# Refining an Antibody Fv Against a RES Family NAD+ Phosphorylase

The starting design was an antibody Fv modelled against strands, loops and helices on the surface of a RES family NAD+ phosphorylase from Spirosomataceae. All structures and binding outcomes here were computed, and none was checked by experiment.

Target sequence: MLLYRIADNRFAGDLSGTGGLFVSGRWHRQGTRIVYLASSVPLAMLEVLVHTPRRPEGRSLVTVELPDSASVLTVNPDALPKNWRSFPYIDELADMTEQWIAEGKTWLFKIPSAPCPTEFNYLLNPLHQEHSTLRIVSIDPYSFDERLK

Starting design: VH: DVQLQESGPSLVKPSQTLSLTCSVTGDSIKKGSWSWIRKFPGNRLEYMGYVAKFGLFNYNPSLKSRISITRDTSKNQYYLDLNSVTTEDTATYYCANTNDAYWGQGTLVTVSA VL: DIVLTQSPATLSVTPGNSVSLSCRASQSVLKSLHWYQQKSHESPRLLIKYTDELVSGIPSRFSGSGSGTDFTLSINSVETEDFGMYFCQQDNSSAETFGGGTKLEIK

Predicted starting complex, target first:
């Protein structure tokens, strides 16, 4: 299956999850090696746009391929707290992610998108043995349509 | 003592949905991982999937479009739904917690016209 | 998926003799390989977890060894109650898989 990320040109090829060591996100605490990928290019665009005050520049579209047999633990959106999409982020989401990492049984953690909750993003555990099966298909310069910001 | 007990129909027609219930006593399903596993004629075992803490779930990729595993923590029960069954889905179905080595007795489900 | 290949398919043994059952994985499962016994009309019974950890209540004549891709279940001095099916199972990946089984029968 194909997954996508729009990332800063300087880090586009880095799928080690090193960024999670230095910053937190909705689903992880600072100090967590983790990779976020979107299920589609439009979803990857939306995830960048909601976190930037101006039209993003200096970005690359990273397309990766995973085996169809990739191991996945899935969040049921109906089981989430009603405020899971809020800012500041609620601790329970990071707790779920830490439980997933501590068990270490799946490579992927399939989570709903906060800006588009009927769509899914994937967290990858770069320390899982299956991570070696990840293949970068392409890294292409990416620019946003001027009407988006 | 922890006990798991499967319940549901023993006969299902092709193209219908197979629905089973696992009732758990002696432990809470709020924690841990609670699985469905089936044994085909000829003694082949197949992991189907599990439901876990926070309602997290994992499905065998070979079943991913047909399977649903859910839970009701107020009843201490978890469920299997397998859609669009064929005669190849005839098997003995077990509910299990494989981490703590608890298994139900199994229930034979036959898929036949 | 990780394929587990058990050999032999059937093993005939006289009670009192020792046997070894083989399980080979198509890729490494580290130590996340477990052994079950299943007798006719019974649920599987866990014998060995994580390659070599004997489960409480299982006789000490059972032992496990191996790592990575090659694993062995050993039964020292087989007793008549030991006859039945033996399965290996891996859960290193969430797509848990089982071996095809070895039937241990009286010679």
């Amino acid at each position: 299956m194909l997954l996508y990320r729009i990332a800063d040109n300087r880090f586009a090829g880095d799928l080690s999850g090193t960024g999670g060591l230095f910053v937190s996100g909705r689903w992880h605490r600072q100090g967590t090696r983790i990779v976020y990928l979107a299920s589609s290019v439009p979803l990857a665009m939306l995830e960048v746009l909601v976190h930037t005050p101006r039209r993003p520049e200096g970005r690359s579209l990273v397309t990766v391929e995973l085996p169809d047999s990739a191991s996945v633990l899935t969040v049921n959106p109906d089981a989430l707290p009603k405020n899971w999409r809020s800012f500041p982020y609620i601790d329970e989401l990071a707790d779920m992610t830490e439980q997933w990492i501590a068990e270490g049984k799946t490579w992927l953690f399939k989570i709903p998108s906060a800006p588009c909750p009927t769509e899914f993003n994937y967290l990858l555990n770069p320390l899982h043995q299956e991570h070696s099966t990840l293949r970068i298909v392409s890294i292409d310069p990416y620019s946003f349509d001027e009407r988006l910001k | 003592d922890v006990q798991l007990q499967e319940s549901g129909p023993s006969l299902v027609k092709p193209s219908q949905t197979l629905s089973l219930t696992c009732s758990v006593t002696g432990d809470s399903i709020k924690k841990g991982s609670w699985s469905w596993i089936r044994k085909f004629p000829g003694n082949r075992l197949e992991y189907m999937g599990y439901v876990a803490k926070f309602g997290l779930f994992n499905y065998n990729p070979s079943l991913k479009s047909r399977i649903s595993i859910t839970r009701d923590t107020s009843k201490n029960q978890y469920y299997l739904d397998l859609n669009s069954v064929t005669t190849e889905d005839t098997a003995t179905y077990y509910c299990a917690n494989t981490n703590d080595a608890y298994w139900g007795q199994g229930t034979l489900v036959t898929v036949s016209a | 998926d990780i394929v587990l290949t058990q050999s032999p398919a059937t093993l005939s043994v006289t009670p009192g003799n020792s046997v070894s059952l083989s399980c080979r994985a198509s890729q490494s499962v580290l130590k996340s390989l477990h052994w079950y016994q299943q007798k006719s009309h019974e649920s599987p019974r866990l014998l060995i977890k994580y390659t070599d950890e004997l489960v409480s209540g299982i006789p000490s004549r059972f032992s496990g060894s191996g790592s990575g891709t090659d694993f062995t279940l050993s039964i020292n001095s087989v007793e008549t109650e030991d006859f039945g099916m033996y399965f290996c199972q891996q859960d290193n990946s969430s797509a848990e898989t089982f071996g095809g089984g070895t039937k241990l029968e009286i010679k």

With each chain numbered sequentially, the interface had two main parts. In CDR-H2, heavy-chain Tyr50 and Leu56 lay against target Leu73, heavy-chain Phe57 made a backbone hydrogen bond with target Thr74, and heavy-chain Phe54 met target Met96. Around target Lys105, light-chain Asp91 formed a salt bridge, while light-chain Ser94 and heavy-chain Asn99 supplied hydrogen bonds. Nearby, light-chain Ser28 and Asn92 hydrogen-bonded to target Gln129.

Each step mutated the best design so far, called the reference, and only improvements were carried forward.

## CDR-H2 and the Lys105 loop

Step 1 introduced heavy-chain K53L/F54S/L56M, and this form was predicted to perform far worse than the reference. Lys53 had only grazed target Gln99, but Phe54 had rested on target Met96, and Leu56 on the hydrophobic patch of target Leu73, Val75 and Phe109. The variant could not be placed reliably. Lost nonpolar packing was a plausible cause, although no single mutation could be blamed.

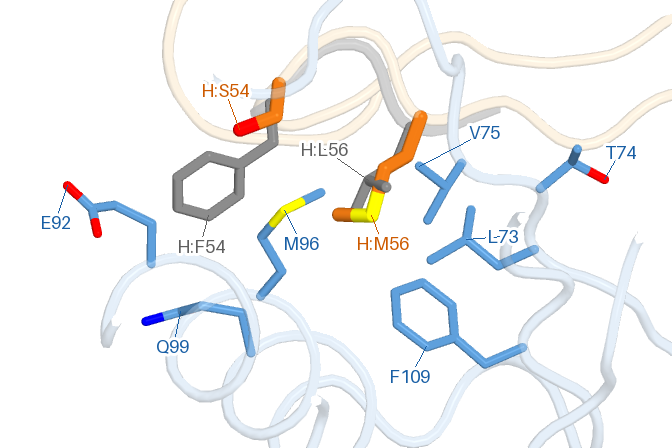
Heavy-chain L56M/F54S near target Leu73, Val75, Met96 and Phe109, with old side chains gray, new ones orange and target residues blue. Dashes in these pictures mark polar contacts in a single prediction; the description keeps to bonds found in a majority of the models.

With light-chain S94Y in step 2, the modelled complex seemed far more loosely bound. Ser94 had hydrogen-bonded to target Lys105 backbone to backbone, whereas tyrosine gave no dependable pose. Such a close approach of main chains probably left little room for a ring.

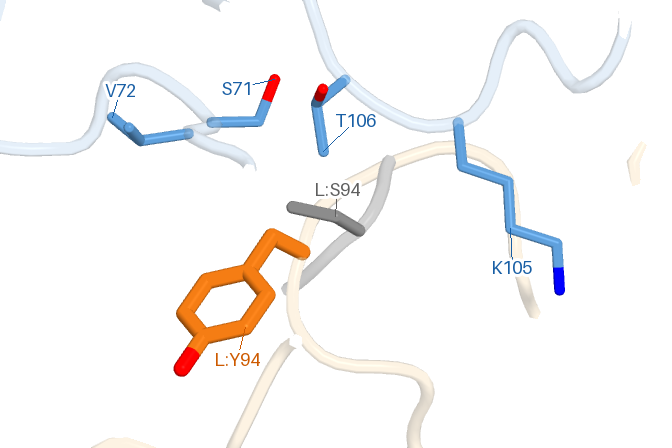
Light-chain S94Y beside target Ser71, Val72, Lys105 and Thr106.

In step 3, heavy-chain F54V was predicted to be highly detrimental to binding. The phenyl ring had reached Met96 on a target helix, and with valine no convincing complex emerged. Valine is also hydrophobic, so the position appeared to need reach or a broad face as well.

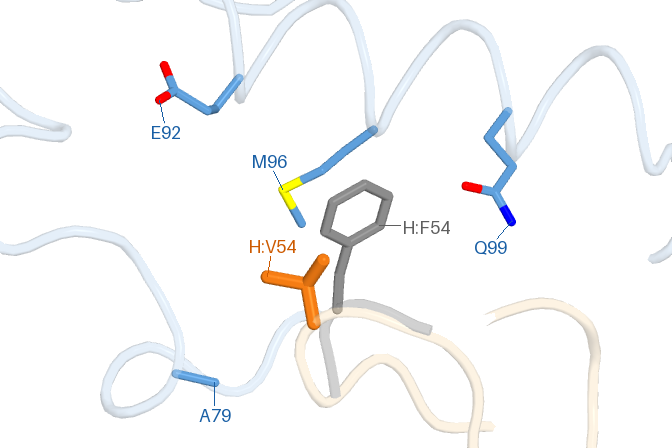
Heavy-chain F54V with target Ala79, Glu92, Met96 and Gln99.

Step 4 combined heavy-chain L56I/N58P with light-chain L30F, and the computed performance fell far below the reference. Leu56 had covered the hydrophobic patch, Asn58 had hydrogen-bonded to the backbone of target Val72, and Leu30 had brushed target Gln129. The new binding mode was uncertain. Proline cannot donate a hydrogen bond and isoleucine branches close to the backbone, so either may have disturbed CDR-H2.

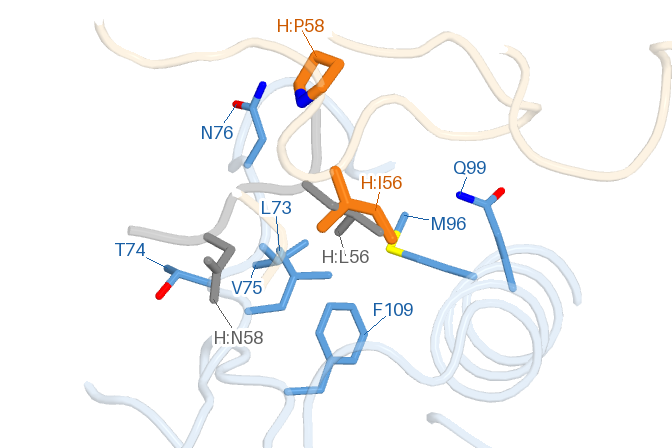
Heavy-chain L56I/N58P near target Leu73, Thr74, Val75 and Phe109.

With heavy-chain F57Y in step 5, the predicted complex seemed about as tightly bound, and Phe57 stayed. Both rings lay against target Thr74 and Asn76, and both residues made the backbone bond to Thr74. The added hydroxyl apparently contributed little.

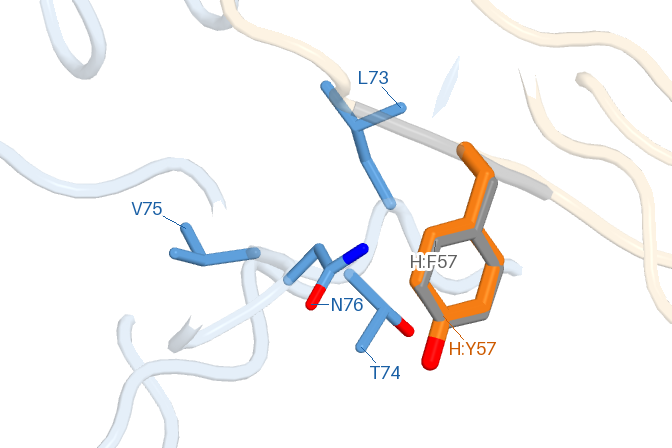
Heavy-chain F57Y alongside target Thr74 and Asn76.

In step 6, heavy-chain Y50T with light-chain D91W/S94Q was predicted to harm binding severely. These mutations removed the ring against target Leu73, eliminated the charge paired with target Lys105, and enlarged the residue bonded to that lysine's backbone. Any of them might have accounted for the lack of a credible pose.

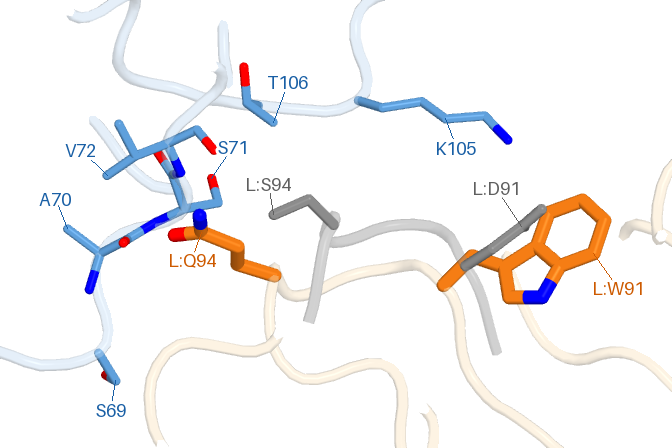
Light-chain S94Q/D91W laid onto the earlier pose, near target Ser71, Val72, Lys105 and Thr106.

Step 7 joined heavy-chain F54D/L56N to light-chain S93E, giving a form expected to perform worse than the reference. Asp54 only skimmed target Ala79, Met96 and Gln99. Asn56 stayed on the hydrophobic patch and gained a hydrogen bond to the backbone of target Asn76, while Glu93 remained peripheral. Other contacts appeared, including a bond from the heavy-chain Gly55 backbone to target Asn76. The gains may not have repaid the cost of placing polar groups against nonpolar surface.

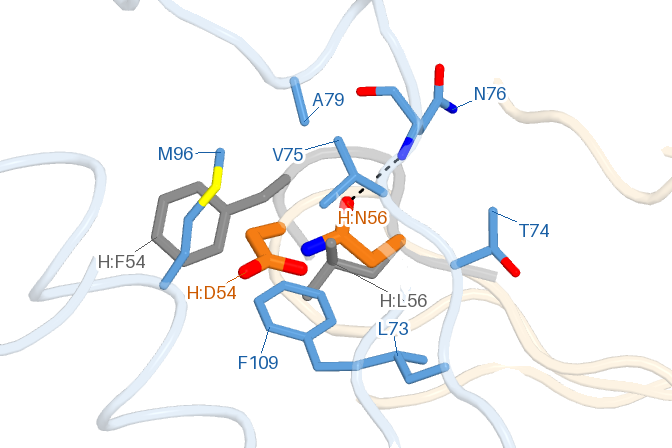
Heavy-chain L56N/F54D with target Leu73, Val75, Asn76, Met96 and Phe109.

With heavy-chain F57R in step 8, the modelled complex seemed much looser and had no well-defined arrangement. Arginine could in principle make the same backbone bond to target Thr74, which suggested that the ring's packing against target Thr74 and Asn76 mattered too.

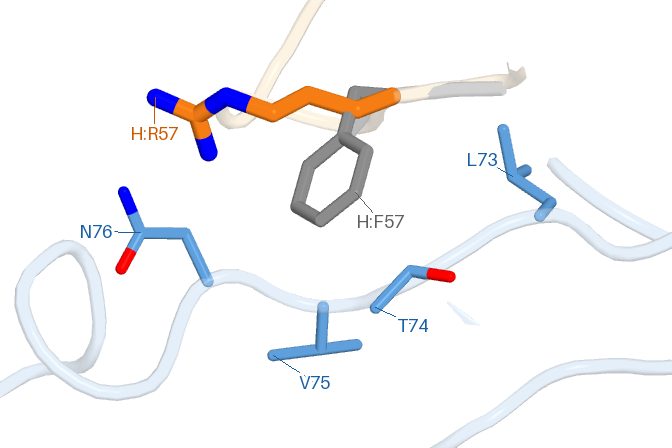
Heavy-chain F57R laid onto the earlier pose, beside target Thr74 and Asn76.

## The Met96 helix and neighbouring strands

In step 9, heavy-chain F54W/N58Y with light-chain S94A was predicted to be highly beneficial, and the variant became the reference. Where Phe54 had engaged target Met96, Trp54 spread across target Glu92, Asp95, Met96 and Gln99 and hydrogen-bonded to Glu92. An indole offers both a wider face and an NH donor, which probably suited this helix. Tyr58 exchanged the bond to target Val72 for packing against target Thr106, and Ala94 kept the backbone bond to target Lys105. The gain could be credited only to the combination.

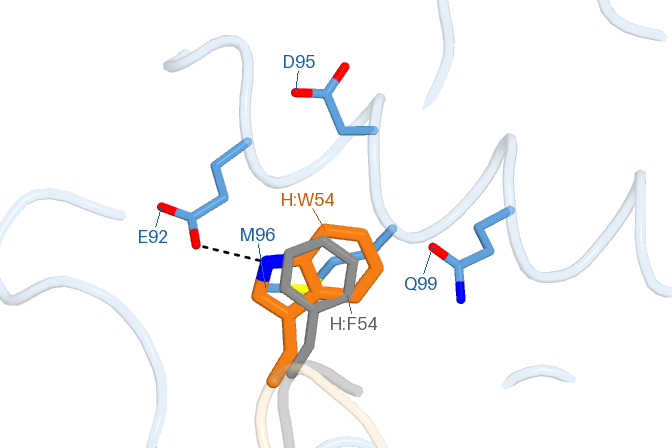
Heavy-chain F54W against target Glu92, Asp95, Met96 and Gln99.

Step 10 introduced heavy-chain L56Y and light-chain S93D/A94Y, and this form performed far worse in the prediction. Ser93 had been marginal, but Leu56 had occupied the hydrophobic patch and Ala94 had adjoined target Lys105. No trustworthy pose remained. Crowding by either tyrosine was plausible, and step 2 had already pointed that way for position 94.

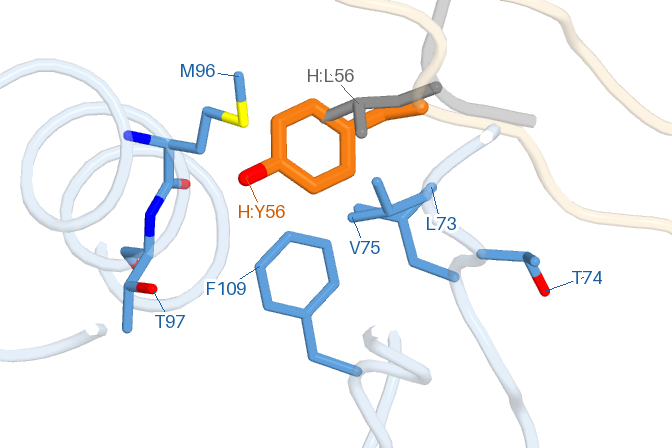
Heavy-chain L56Y laid onto the earlier pose, near target Leu73, Val75, Met96 and Phe109.

With heavy-chain W54F/Y58N/N99T in step 11, the computed complex seemed more loosely bound. Phe54 packed only against target Asp95 and Met96, Asn58 returned to the backbone of target Val72, and Thr99 lost the hydrogen bond to target Lys105. Heavy-chain Pro61 also stopped packing against target Ser69. The result fitted a role for the larger aromatics, but the simultaneous mutation at 99 prevented a clean test.

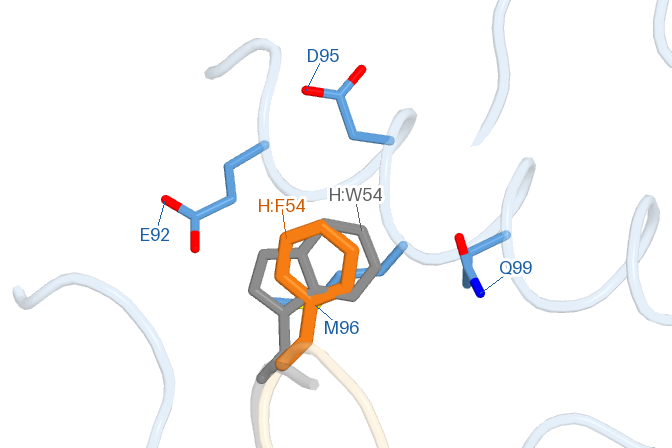
Heavy-chain W54F against target Glu92, Asp95, Met96 and Gln99.

## The Gln129 region and the Thr74 strand

In step 12, light-chain N92K was predicted to benefit binding and was carried forward. In the reference, Asn92 no longer hydrogen-bonded to target Gln129 and merely grazed it, along with target Gly104 and Lys105. Lys92 grazed only the latter pair, so the contacts did not explain the gain.

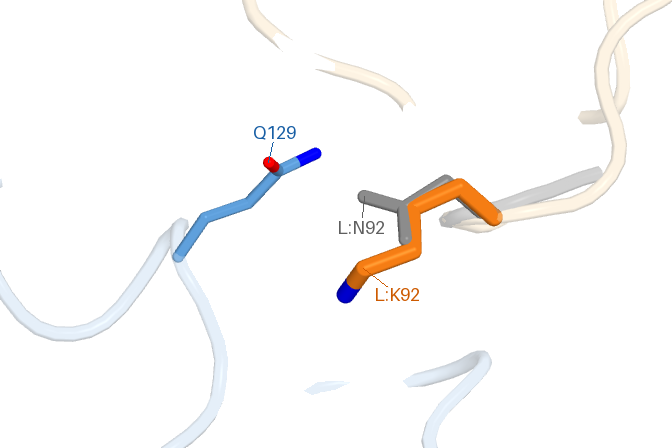
Light-chain N92K near target Gln129.

Step 13 repeated heavy-chain F57Y, which was computed to perform on a par with the reference and was not kept. The backbone bond to target Thr74 and the packing against target Thr74 and Asn76 again survived, suggesting that the two rings were interchangeable here.

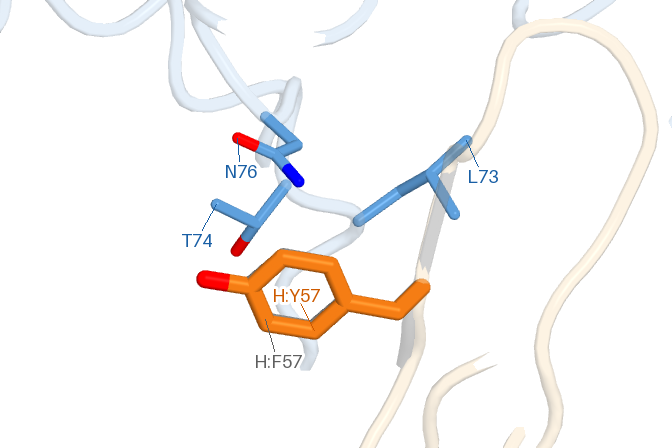
Heavy-chain F57Y with target Leu73, Thr74 and Asn76.

With light-chain S28N in step 14, the modelled complex seemed about as tight, leaving the reference unchanged. Ser28 by now made only glancing contact with target Gln129, and asparagine did the same. Exchanging small polar residues at this margin apparently mattered little.

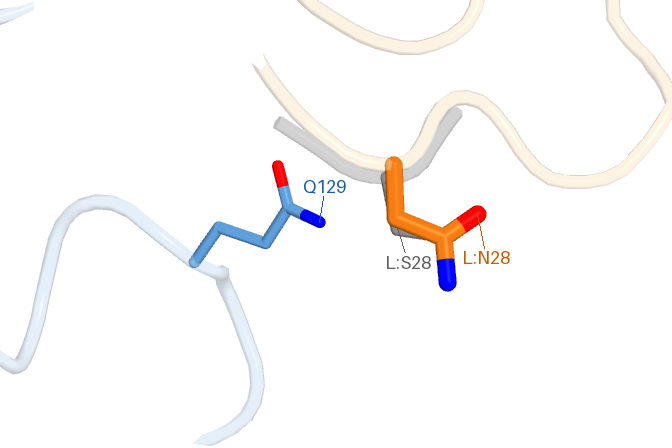
Light-chain S28N near target Gln129.

In step 15, heavy-chain F57S was predicted to be strongly detrimental. Serine offered little surface to replace the ring against target Thr74 and Asn76, and the Fv found no reliable placement. As with arginine, retaining the backbone groups did not appear sufficient.

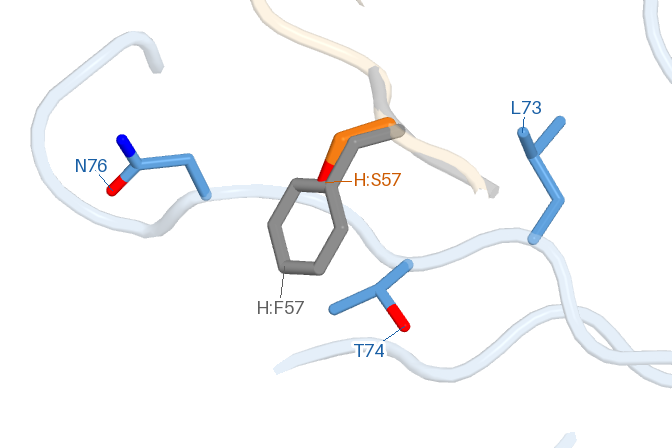
Heavy-chain F57S with target Leu73, Thr74 and Asn76.

Step 16 combined heavy-chain Y50H/F57L with light-chain K92T, and predicted performance was far worse than the reference. His50 scarcely reached target Leu73, while Leu57 kept the backbone bond to target Thr74 but lost the ring's packing. Thr92 remained marginal, and heavy-chain Tyr58 lost its packing against target Ser71. Reduced aromatic coverage of the strand was a likely contributor, though the mutations were not separated.

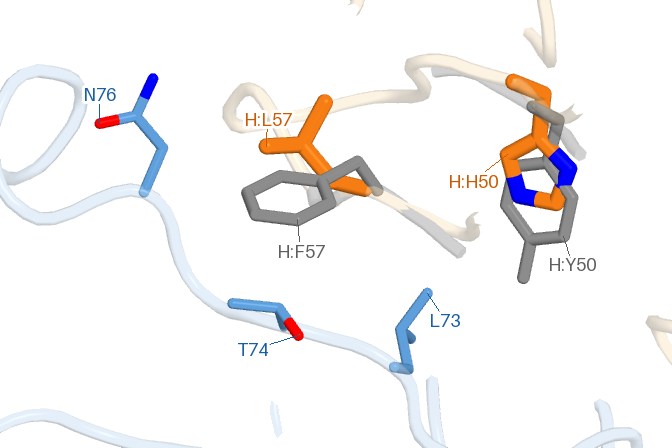
Heavy-chain F57L/Y50H with target Leu73, Thr74 and Asn76.

With light-chain S93L in step 17, the predicted complex seemed more tightly bound, and the mutation was kept. Serine had only brushed the target, whereas leucine settled against target His128 and Gln129. Light-chain Gln27 also gained a hydrogen bond to target Gln129, although heavy-chain Tyr58 ceased packing against target Ser71. The longer nonpolar side chain probably filled space that serine had left open.

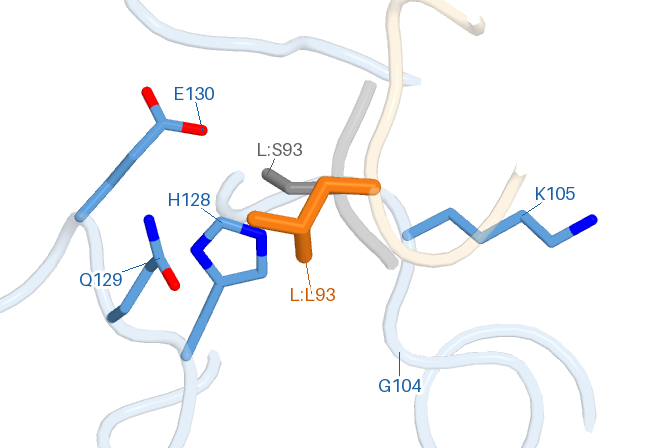
Light-chain S93L with target Lys105, His128, Gln129 and Glu130.

## The whole interface

The best design carried heavy-chain F54W/N58Y and light-chain N92K/S93L/S94A. Its interface was modelled with confidence, and it was predicted to bind far better than the start.

Final design: VH: DVQLQESGPSLVKPSQTLSLTCSVTGDSIKKGSWSWIRKFPGNRLEYMGYVAKWGLFYYNPSLKSRISITRDTSKNQYYLDLNSVTTEDTATYYCANTNDAYWGQGTLVTVSA VL: DIVLTQSPATLSVTPGNSVSLSCRASQSVLKSLHWYQQKSHESPRLLIKYTDELVSGIPSRFSGSGSGTDFTLSINSVETEDFGMYFCQQDKLAAETFGGGTKLEIK

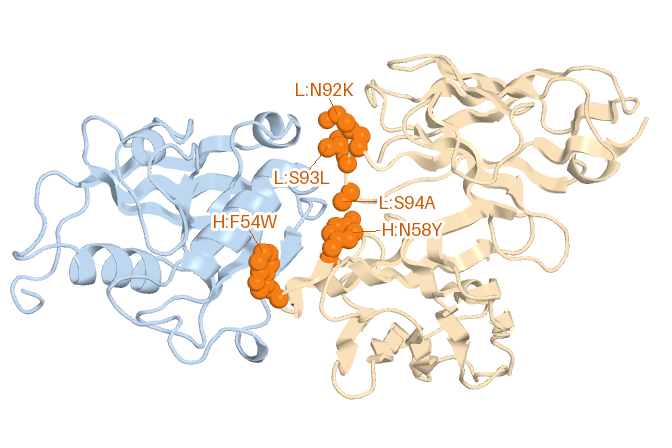
The final complex, with the target pale blue, the binder pale orange and side chains that differ from the start as orange spheres.

On the heavy chain, the predictions favored a largely aromatic CDR-H2: Tyr50 on target Leu73, Leu56 on target Leu73, Val75 and Phe109, and phenylalanine or tyrosine at 57 along target Thr74 and Asn76. Heavy-chain Trp54 on the target's Met96 helix and Tyr58 on target Thr106 were favored as part of a combination.

On the light chain, the favored arrangement retained Asp91 opposite target Lys105 and a small residue at 94 beside that lysine's backbone. It added leucine at 93 against target His128 and Gln129, and lysine at 92 for reasons that remained unclear.

The clearest changes to avoid were a smaller side chain at heavy-chain 54, a nonaromatic one at heavy-chain 57, and a bulky one at light-chain 94. Replacements of heavy-chain Tyr50, Leu56 or Asn99, or of light-chain Asp91, also accompanied poorer predicted binding, but were tested only alongside other mutations.